# Tuning a minibinder against pyridoxamine 5'-phosphate oxidase

The starting design was a helical, 84-residue minibinder that laid its fifth helix across pyridoxamine 5'-phosphate oxidase from Thermogemmatispora. All structures and binding effects described here were computed, not measured.

Target sequence: MSQRDMRAALQRRSEIEITVKGRSSGRAYTYPVWFILEGEALYLLPVRGTETGWYKNLRQAPTLQVRAGQQTFATDVRLIEDQDRVAAITERFREKYGARQIQAYYPLINVAVEVPLSGQPG

Starting binder: SLEKKFKKFLKYLGKDILKVFSSKGVSENDLFELLKKLEKEKSHKKQRKIIKKFLNKFFSDKGGKGMLAEIIIGFVNDEEYKAR

Predicted starting complex, target first:
Amino acid sequence: MSQRDMRAALQRRSEIEITVKGRSSGRAYTYPVWFILEGEALYLLPVRGTETGWYKNLRQAPTLQVRAGQQTFATDVRLIEDQDRVAAITERFREKYGARQIQAYYPLINVAVEVPLSGQPG
Amino acid sequence: SLEKKFKKFLKYLGKDILKVFSSKGVSENDLFELLKKLEKEKSHKKQRKIIKKFLNKFFSDKGGKGMLAEIIIGFVNDEEYKAR
């Protein structure tokens, strides 16, 4: 099943690419991002929280494309502003990437993004 | 001016990221030349390639290069940074 193949590919990867629509220009913007996989969703931490450009783009149009190696899919996303949930997601990032790297690369953590794995393969 | 944008870029990166760069031998001039190249390039795909090439020069590996690339792309592609 393609979702199972996507899950397996994600479990082997440290980063993925996301593509979002620019809120003013309508242009596609692509970023390499870290992520965690929990249950049937990916979780992203915008590097500057709510001030992150691609997060602001998601507030306008909460849809993105994920590319993980040869696998791609697009889906609607959920923006997570509940701070207890953000803290739990952050702890999973620390476990995966190391607390020192999270401290160095994420000067502001006040939101997360939930990306369901139910999107379409590209 | 490019120099004014470079001061904004350094402030955007902040001290923790600048320490990461300096720990890998990236000078302030290296970062200036990177921004100069990115300001001349209109293609987002080519901008990402420029950033990847720059990071590969100083960072050997898999680890934080993607996050540094996201941070740099975030500055260059932020619609609030670009003139309206």

Along helix 5, binder Met67, Leu68 and Ile71 covered a hydrophobic patch formed by target Trp34, Val47, Tyr105 and Tyr106. Binder Glu70 hydrogen-bonded to target Trp54, and binder Glu79 reached into the target's Arg23–Ser25 loop. Helices 1, 2 and 4 added flanking contacts. Each round mutated the parent, meaning the best design so far, and was judged against it.

## Round 1: G74F

G74F ranked far lower and was dropped. Binder Gly74, in helix 5, had only grazed target Tyr31, and with phenylalanine the complex could not be modelled reliably. A lack of room for the ring is plausible but uncertain.

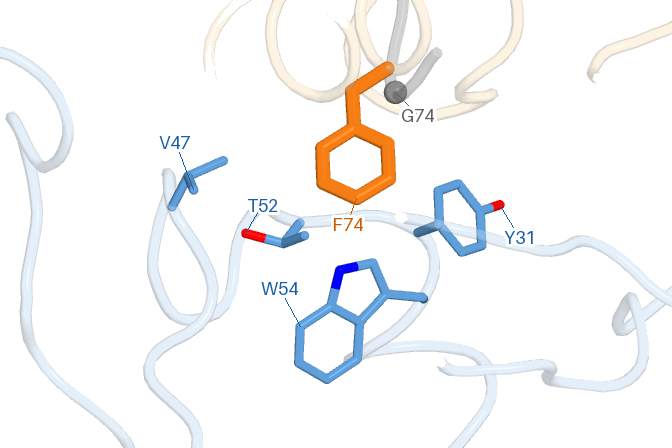
G74F beside target Tyr31, Val47 and Trp54, with the old side chain in gray, the new one in orange and target residues in blue. Only one of the repeated predictions is pictured each time, with dashes for its possible hydrogen bonds; the discussion ignores those that don't recur across predictions.

## Round 2: E70D

E70D was expected to help and entered the parent. Like the glutamate, binder Asp70 touched target Tyr31 and Val47 and hydrogen-bonded to Trp54. Binder Ala69 gained contact with target Pro32, although binder Glu79 and Glu80 lost some interactions. The shorter acid may have let helix 5 settle closer.

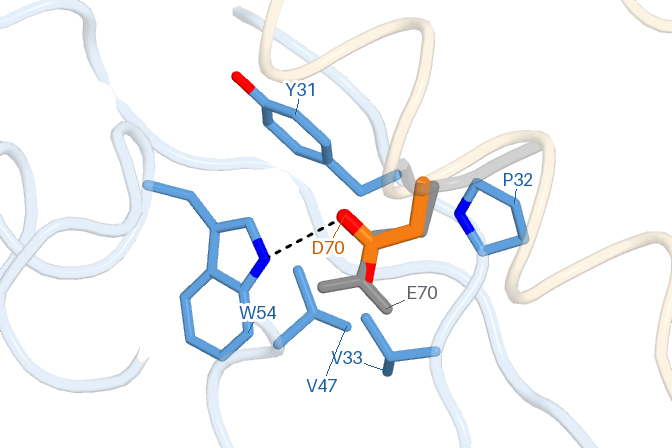
E70D among target Tyr31, Pro32, Val47 and Trp54.

## Round 3: G64D

With G64D, predicted affinity was far lower, so the parent stayed. Binder Gly64, early in helix 5, had skimmed target Trp34, Gln101 and Tyr105. Aspartate added a hydrogen bond to Tyr105, but binder Ile17 left that ring, and binder His44 and Arg48 lost contacts with target Thr30. The new bond may have come at the expense of the flanking helices.

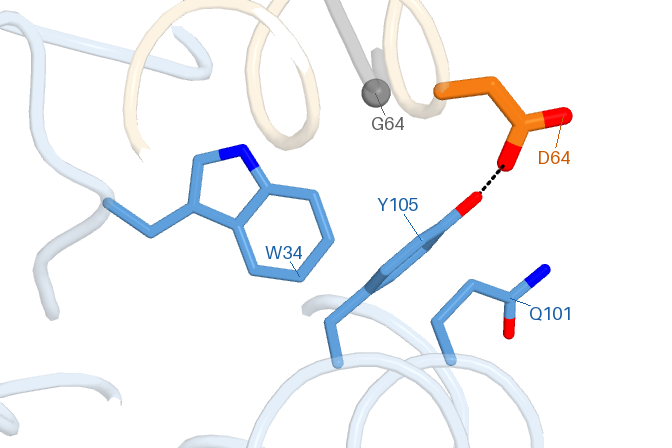
G64D near target Trp34, Gln101 and Tyr105.

## Round 4: G66V and Y81E

Together, G66V and Y81E ranked higher, and both were carried forward. In helix 5, binder Val66 nestled against target Glu15, Pro32, Val33 and Trp34, where glycine had offered little surface. Binder Tyr81 had lacked a lasting contact, whereas Glu81 hydrogen-bonded to the backbone of target Arg23, Ser24 and Ser25 and to the Ser25 and Tyr29 side chains. Backbone amides and hydroxyls suit a carboxylate, though either mutation could have supplied the gain.

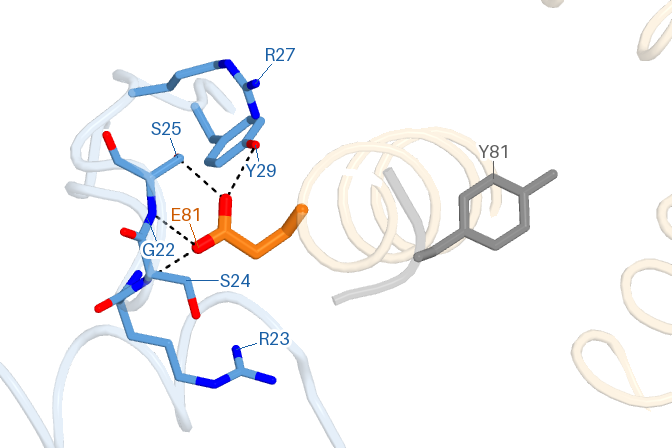
Y81E by target Gly22–Ser25 and Tyr29, with the old binder superimposed on the new pose.

## Round 5: D70E and E81N

The combination of D70E and E81N was expected to hurt and was discarded. Binder Glu70 kept the bond to target Trp54, but Asn81 lost the hold on the target's Arg23–Ser25 loop. A shorter, neutral amide probably suited that loop poorly, although reversing round 2 may also have contributed.

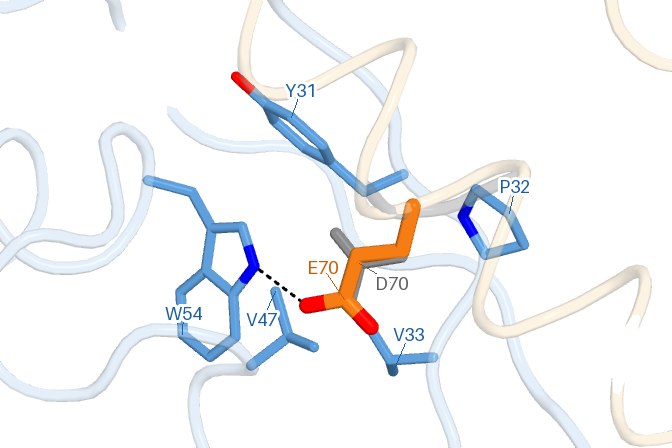
D70E beside target Val33, Val47 and Trp54.

## Round 6: G64D

G64D, applied to the current parent, ranked higher and was kept. Binder Asp64 again replaced a glancing contact with a hydrogen bond to target Tyr105, but this time the flanking contacts lost in round 3 were spared. Binder Lys62 and Asp78 also gained salt bridges to target Glu15 and Arg23, respectively. The two parents differed only by G66V and Y81E, so that background reversed the mutation's predicted effect.

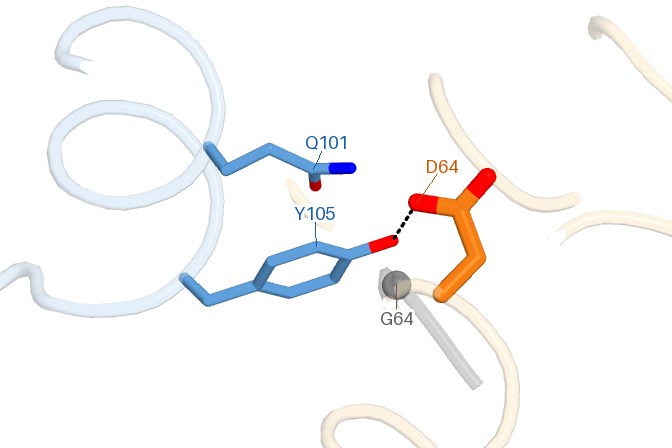
G64D with target Gln101 and Tyr105.

## Round 7: Y12W

Predicted affinity was lower with Y12W, which was left behind. In helix 1, binder Tyr12 had hardly reached target Arg48, while tryptophan rested against it and added a hydrogen bond through the binder backbone. However, binder Asp78 lost its salt bridges to target Arg23 and Lys56, perhaps outweighing the local gain.

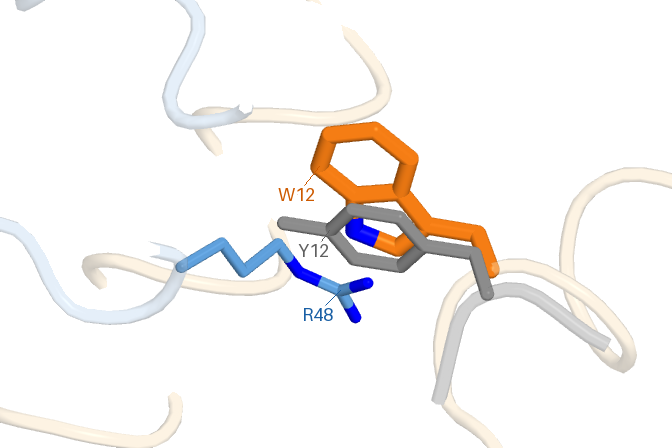
Y12W next to target Arg48.

## Round 8: I73L and R84Q

I73L with R84Q was expected to help, and the pair joined the parent. In helix 5, binder Leu73 kept isoleucine's contact with target Tyr31 but not Pro32. At the binder's C-terminus, Arg84 had brushed target Arg27, whereas Gln84 lay against target Ser24 and Ser25. Removing a positive charge near target arginines may have helped, but neither mutation was tested alone.

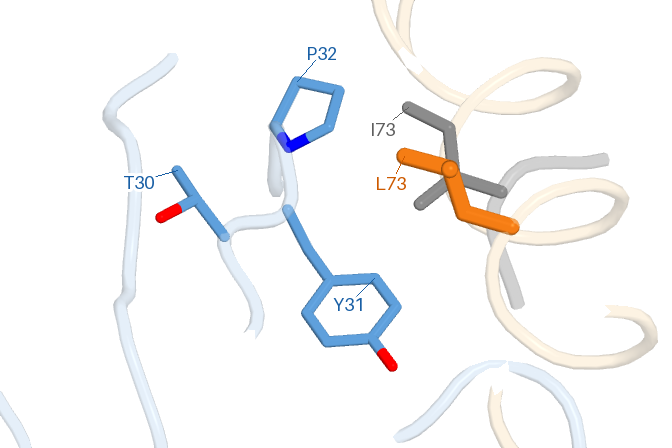
I73L against target Thr30, Tyr31 and Pro32.

## Round 9: R48K and G63M

The variant carrying R48K and G63M ranked lower and was dropped. Binder Arg48, in helix 4, had formed a salt bridge with target Glu17 and leaned on Thr30; lysine scarcely reached either. Binder Met63 met target Ser14 and Trp34, where glycine had made little contact. Either the lost bridge or the added bulk could have been responsible.

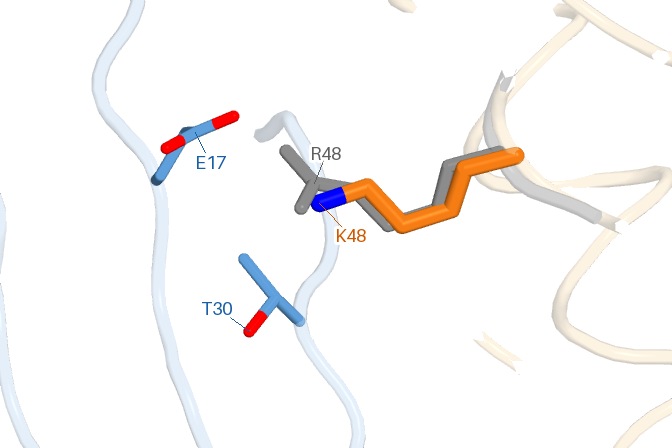
Binder mutation R48K near target Glu17 and Thr30.

## Round 10: L68R and D70S

L68R plus D70S left predicted affinity about the same, and the parent was retained. Binder Arg68 preserved leucine's contact with target Tyr105 and added a hydrogen bond to it. Binder Ser70 gave up target Val47 and Trp54 for contact with Pro32 and a bond to its backbone. These gains and losses may have balanced.

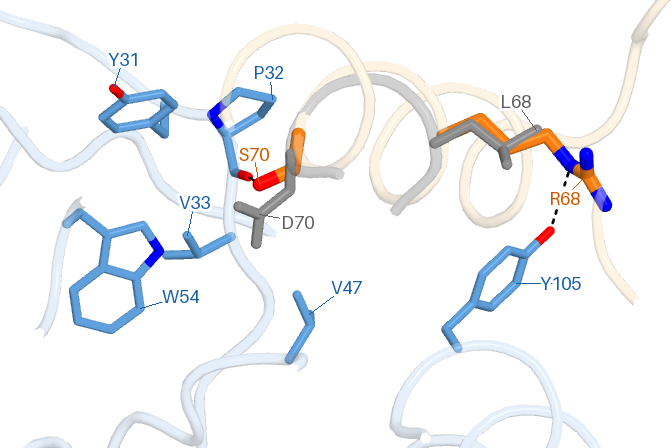
L68R and D70S with target Pro32, Val47, Trp54 and Tyr105.

## Round 11: H44V and E81Y

H44V and E81Y together were expected to hurt greatly, and neither was kept. In helix 4, binder Val44 still touched target Tyr29 but could not reproduce histidine's bond to the Thr30 backbone. Binder Tyr81 lost the glutamate's whole network at the target loop, where binder Glu79 picked up some contacts. Both mutations removed polar anchors, so the cost could not be assigned to one.

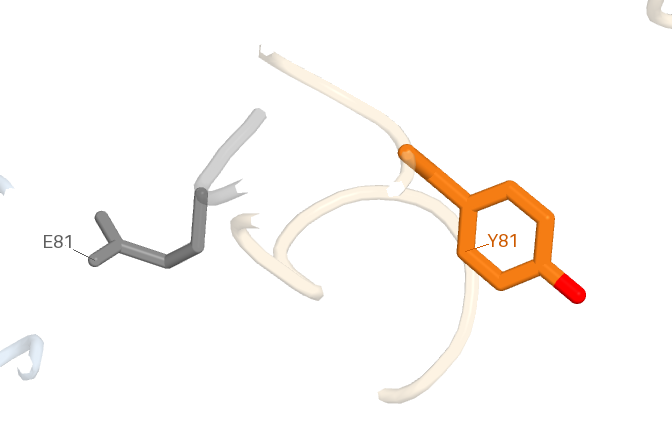
E81Y, with the old binder superimposed on the new pose and no target residue near enough to draw.

## Round 12: R48N

R48N ranked about level with the parent and was not adopted. Binder Asn48 traded the salt bridge with target Glu17 for a hydrogen bond to the Thr30 backbone, and removed a positive charge near target Arg67. The bridge thus seemed replaceable, which casts some suspicion on G63M in round 9, although lysine had made no such substitute bond.

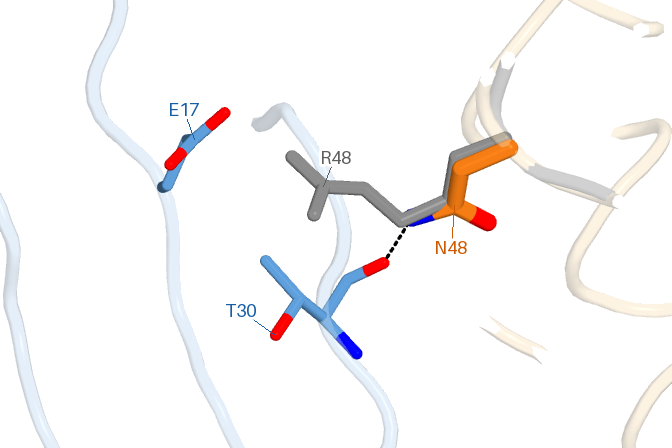
Binder mutation R48N beside target Glu17 and Thr30.

## Round 13: H44F

H44F lowered predicted affinity, so histidine stayed. Binder Phe44 lay against target Tyr29 and Thr30 but lacked the ring nitrogen needed to bond to the Thr30 backbone. Valine had the same limitation, suggesting that this target strand favored a hydrogen-bonding partner over a purely hydrophobic one.

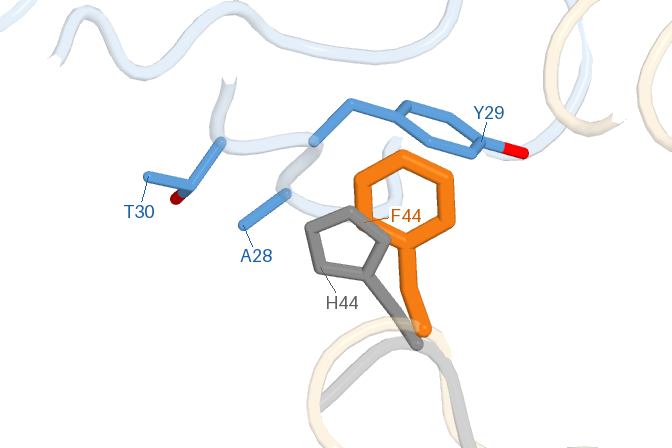
H44F along target Ala28, Tyr29 and Thr30.

## Round 14: L73S

L73S was expected to make little difference, and the parent kept leucine. Binder Ser73 still touched target Tyr31, while binder His44 moved its hydrogen bond from the backbone of target Thr30 to that of Ala28. Hydrophobic bulk at binder position 73 apparently mattered little.

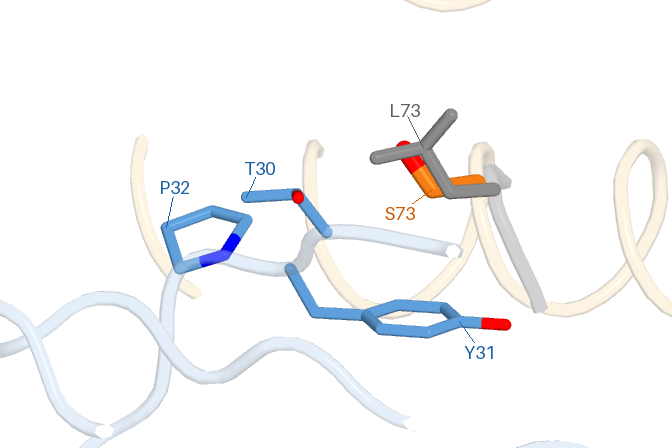
L73S near target Thr30, Tyr31 and Pro32.

## Round 15: G74A

With G74A, the ranking was essentially unchanged, and glycine remained. Binder Ala74 extended glycine's faint contact with target Tyr31 to Thr52, Gly53 and Trp54, all only lightly. Taken with round 1, this suggested room for a methyl group but not for an aromatic ring.

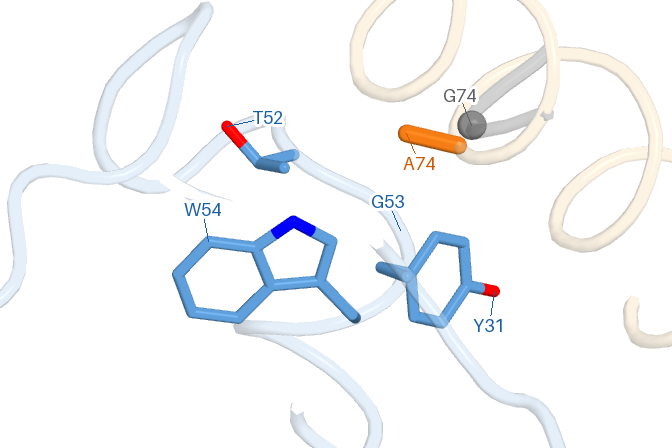
G74A among target Tyr31, Thr52, Gly53 and Trp54.

## Round 16: N77R and K82Q

N77R combined with K82Q ranked lower and was set aside. Late in helix 5, binder Arg77 stayed against target Tyr29 and Tyr31 but exchanged asparagine's bond to Tyr31 for one to the Thr30 backbone, which binder His44 lost. Binder Gln82 removed a like charge near target Lys56, normally a benefit. Competition between binder Arg77 and His44 is therefore a plausible, untested explanation.

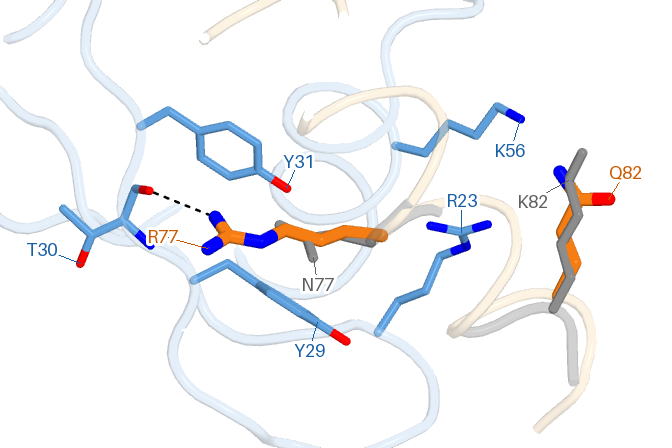
N77R and K82Q with target Tyr29, Thr30, Tyr31 and Lys56.

## Round 17: D70Y and E81F

For D70Y with E81F, predicted affinity was lower, and the parent stood. Binder Tyr70 kept aspartate's bond to target Trp54, spread onto Pro32 and Val33, and bonded to the Val47 backbone. Binder Phe81, with no polar side-chain atoms, let go of the target's Arg23–Ser25 loop. That loss probably mattered, though the tyrosine's own effect remained unknown.

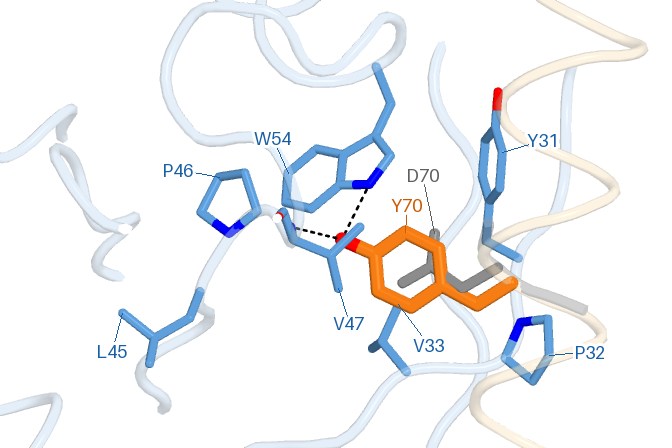
D70Y amid target Pro32, Val33, Val47 and Trp54.

## The resulting design

The best design overall came from round 8 and carried G64D, G66V, E70D, I73L, Y81E and R84Q. Its predicted affinity was far higher than that of the start, and its interface was modelled with confidence.

Final binder: SLEKKFKKFLKYLGKDILKVFSSKGVSENDLFELLKKLEKEKSHKKQRKIIKKFLNKFFSDKGDKVMLADIILGFVNDEEEKAQ

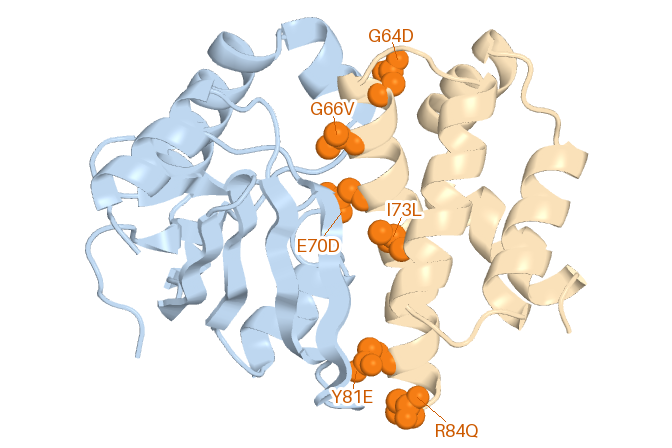
The whole final complex, with the target in pale blue, the binder in pale orange and side chains that differ from the start as orange spheres.

## What this target wants from a binder

The predictions favored a helix with a hydrophobic stretch followed by acidic anchors. Binder Val66, Met67, Leu68 and Ile71 covered the surface around target Pro32, Trp34, Val47 and Tyr105. Binder Asp78 and Glu80 paired with target Arg23, Lys56 and Arg27, while binder Glu81 engaged the target's Arg23–Ser25 loop. Every variant that replaced this glutamate ranked lower, though each carried a second mutation.

Elsewhere on the binder, the predictions favored aspartate over glutamate at position 70, a hydrogen-bonding histidine at 44, and glycine or alanine at 74. Aspartate at 64 was favored only once Val66 and Glu81 were present. Support for neutral amides at 77 and 84 came only from paired mutations, while position 48 tolerated asparagine and 73 tolerated serine.

The modelled results argued against a large ring at binder position 74, tryptophan at 12, and giving up the hydrogen-bonding side chains at 44 and 81 for hydrophobic ones. An added local contact was no guarantee of higher predicted affinity when contacts elsewhere were lost.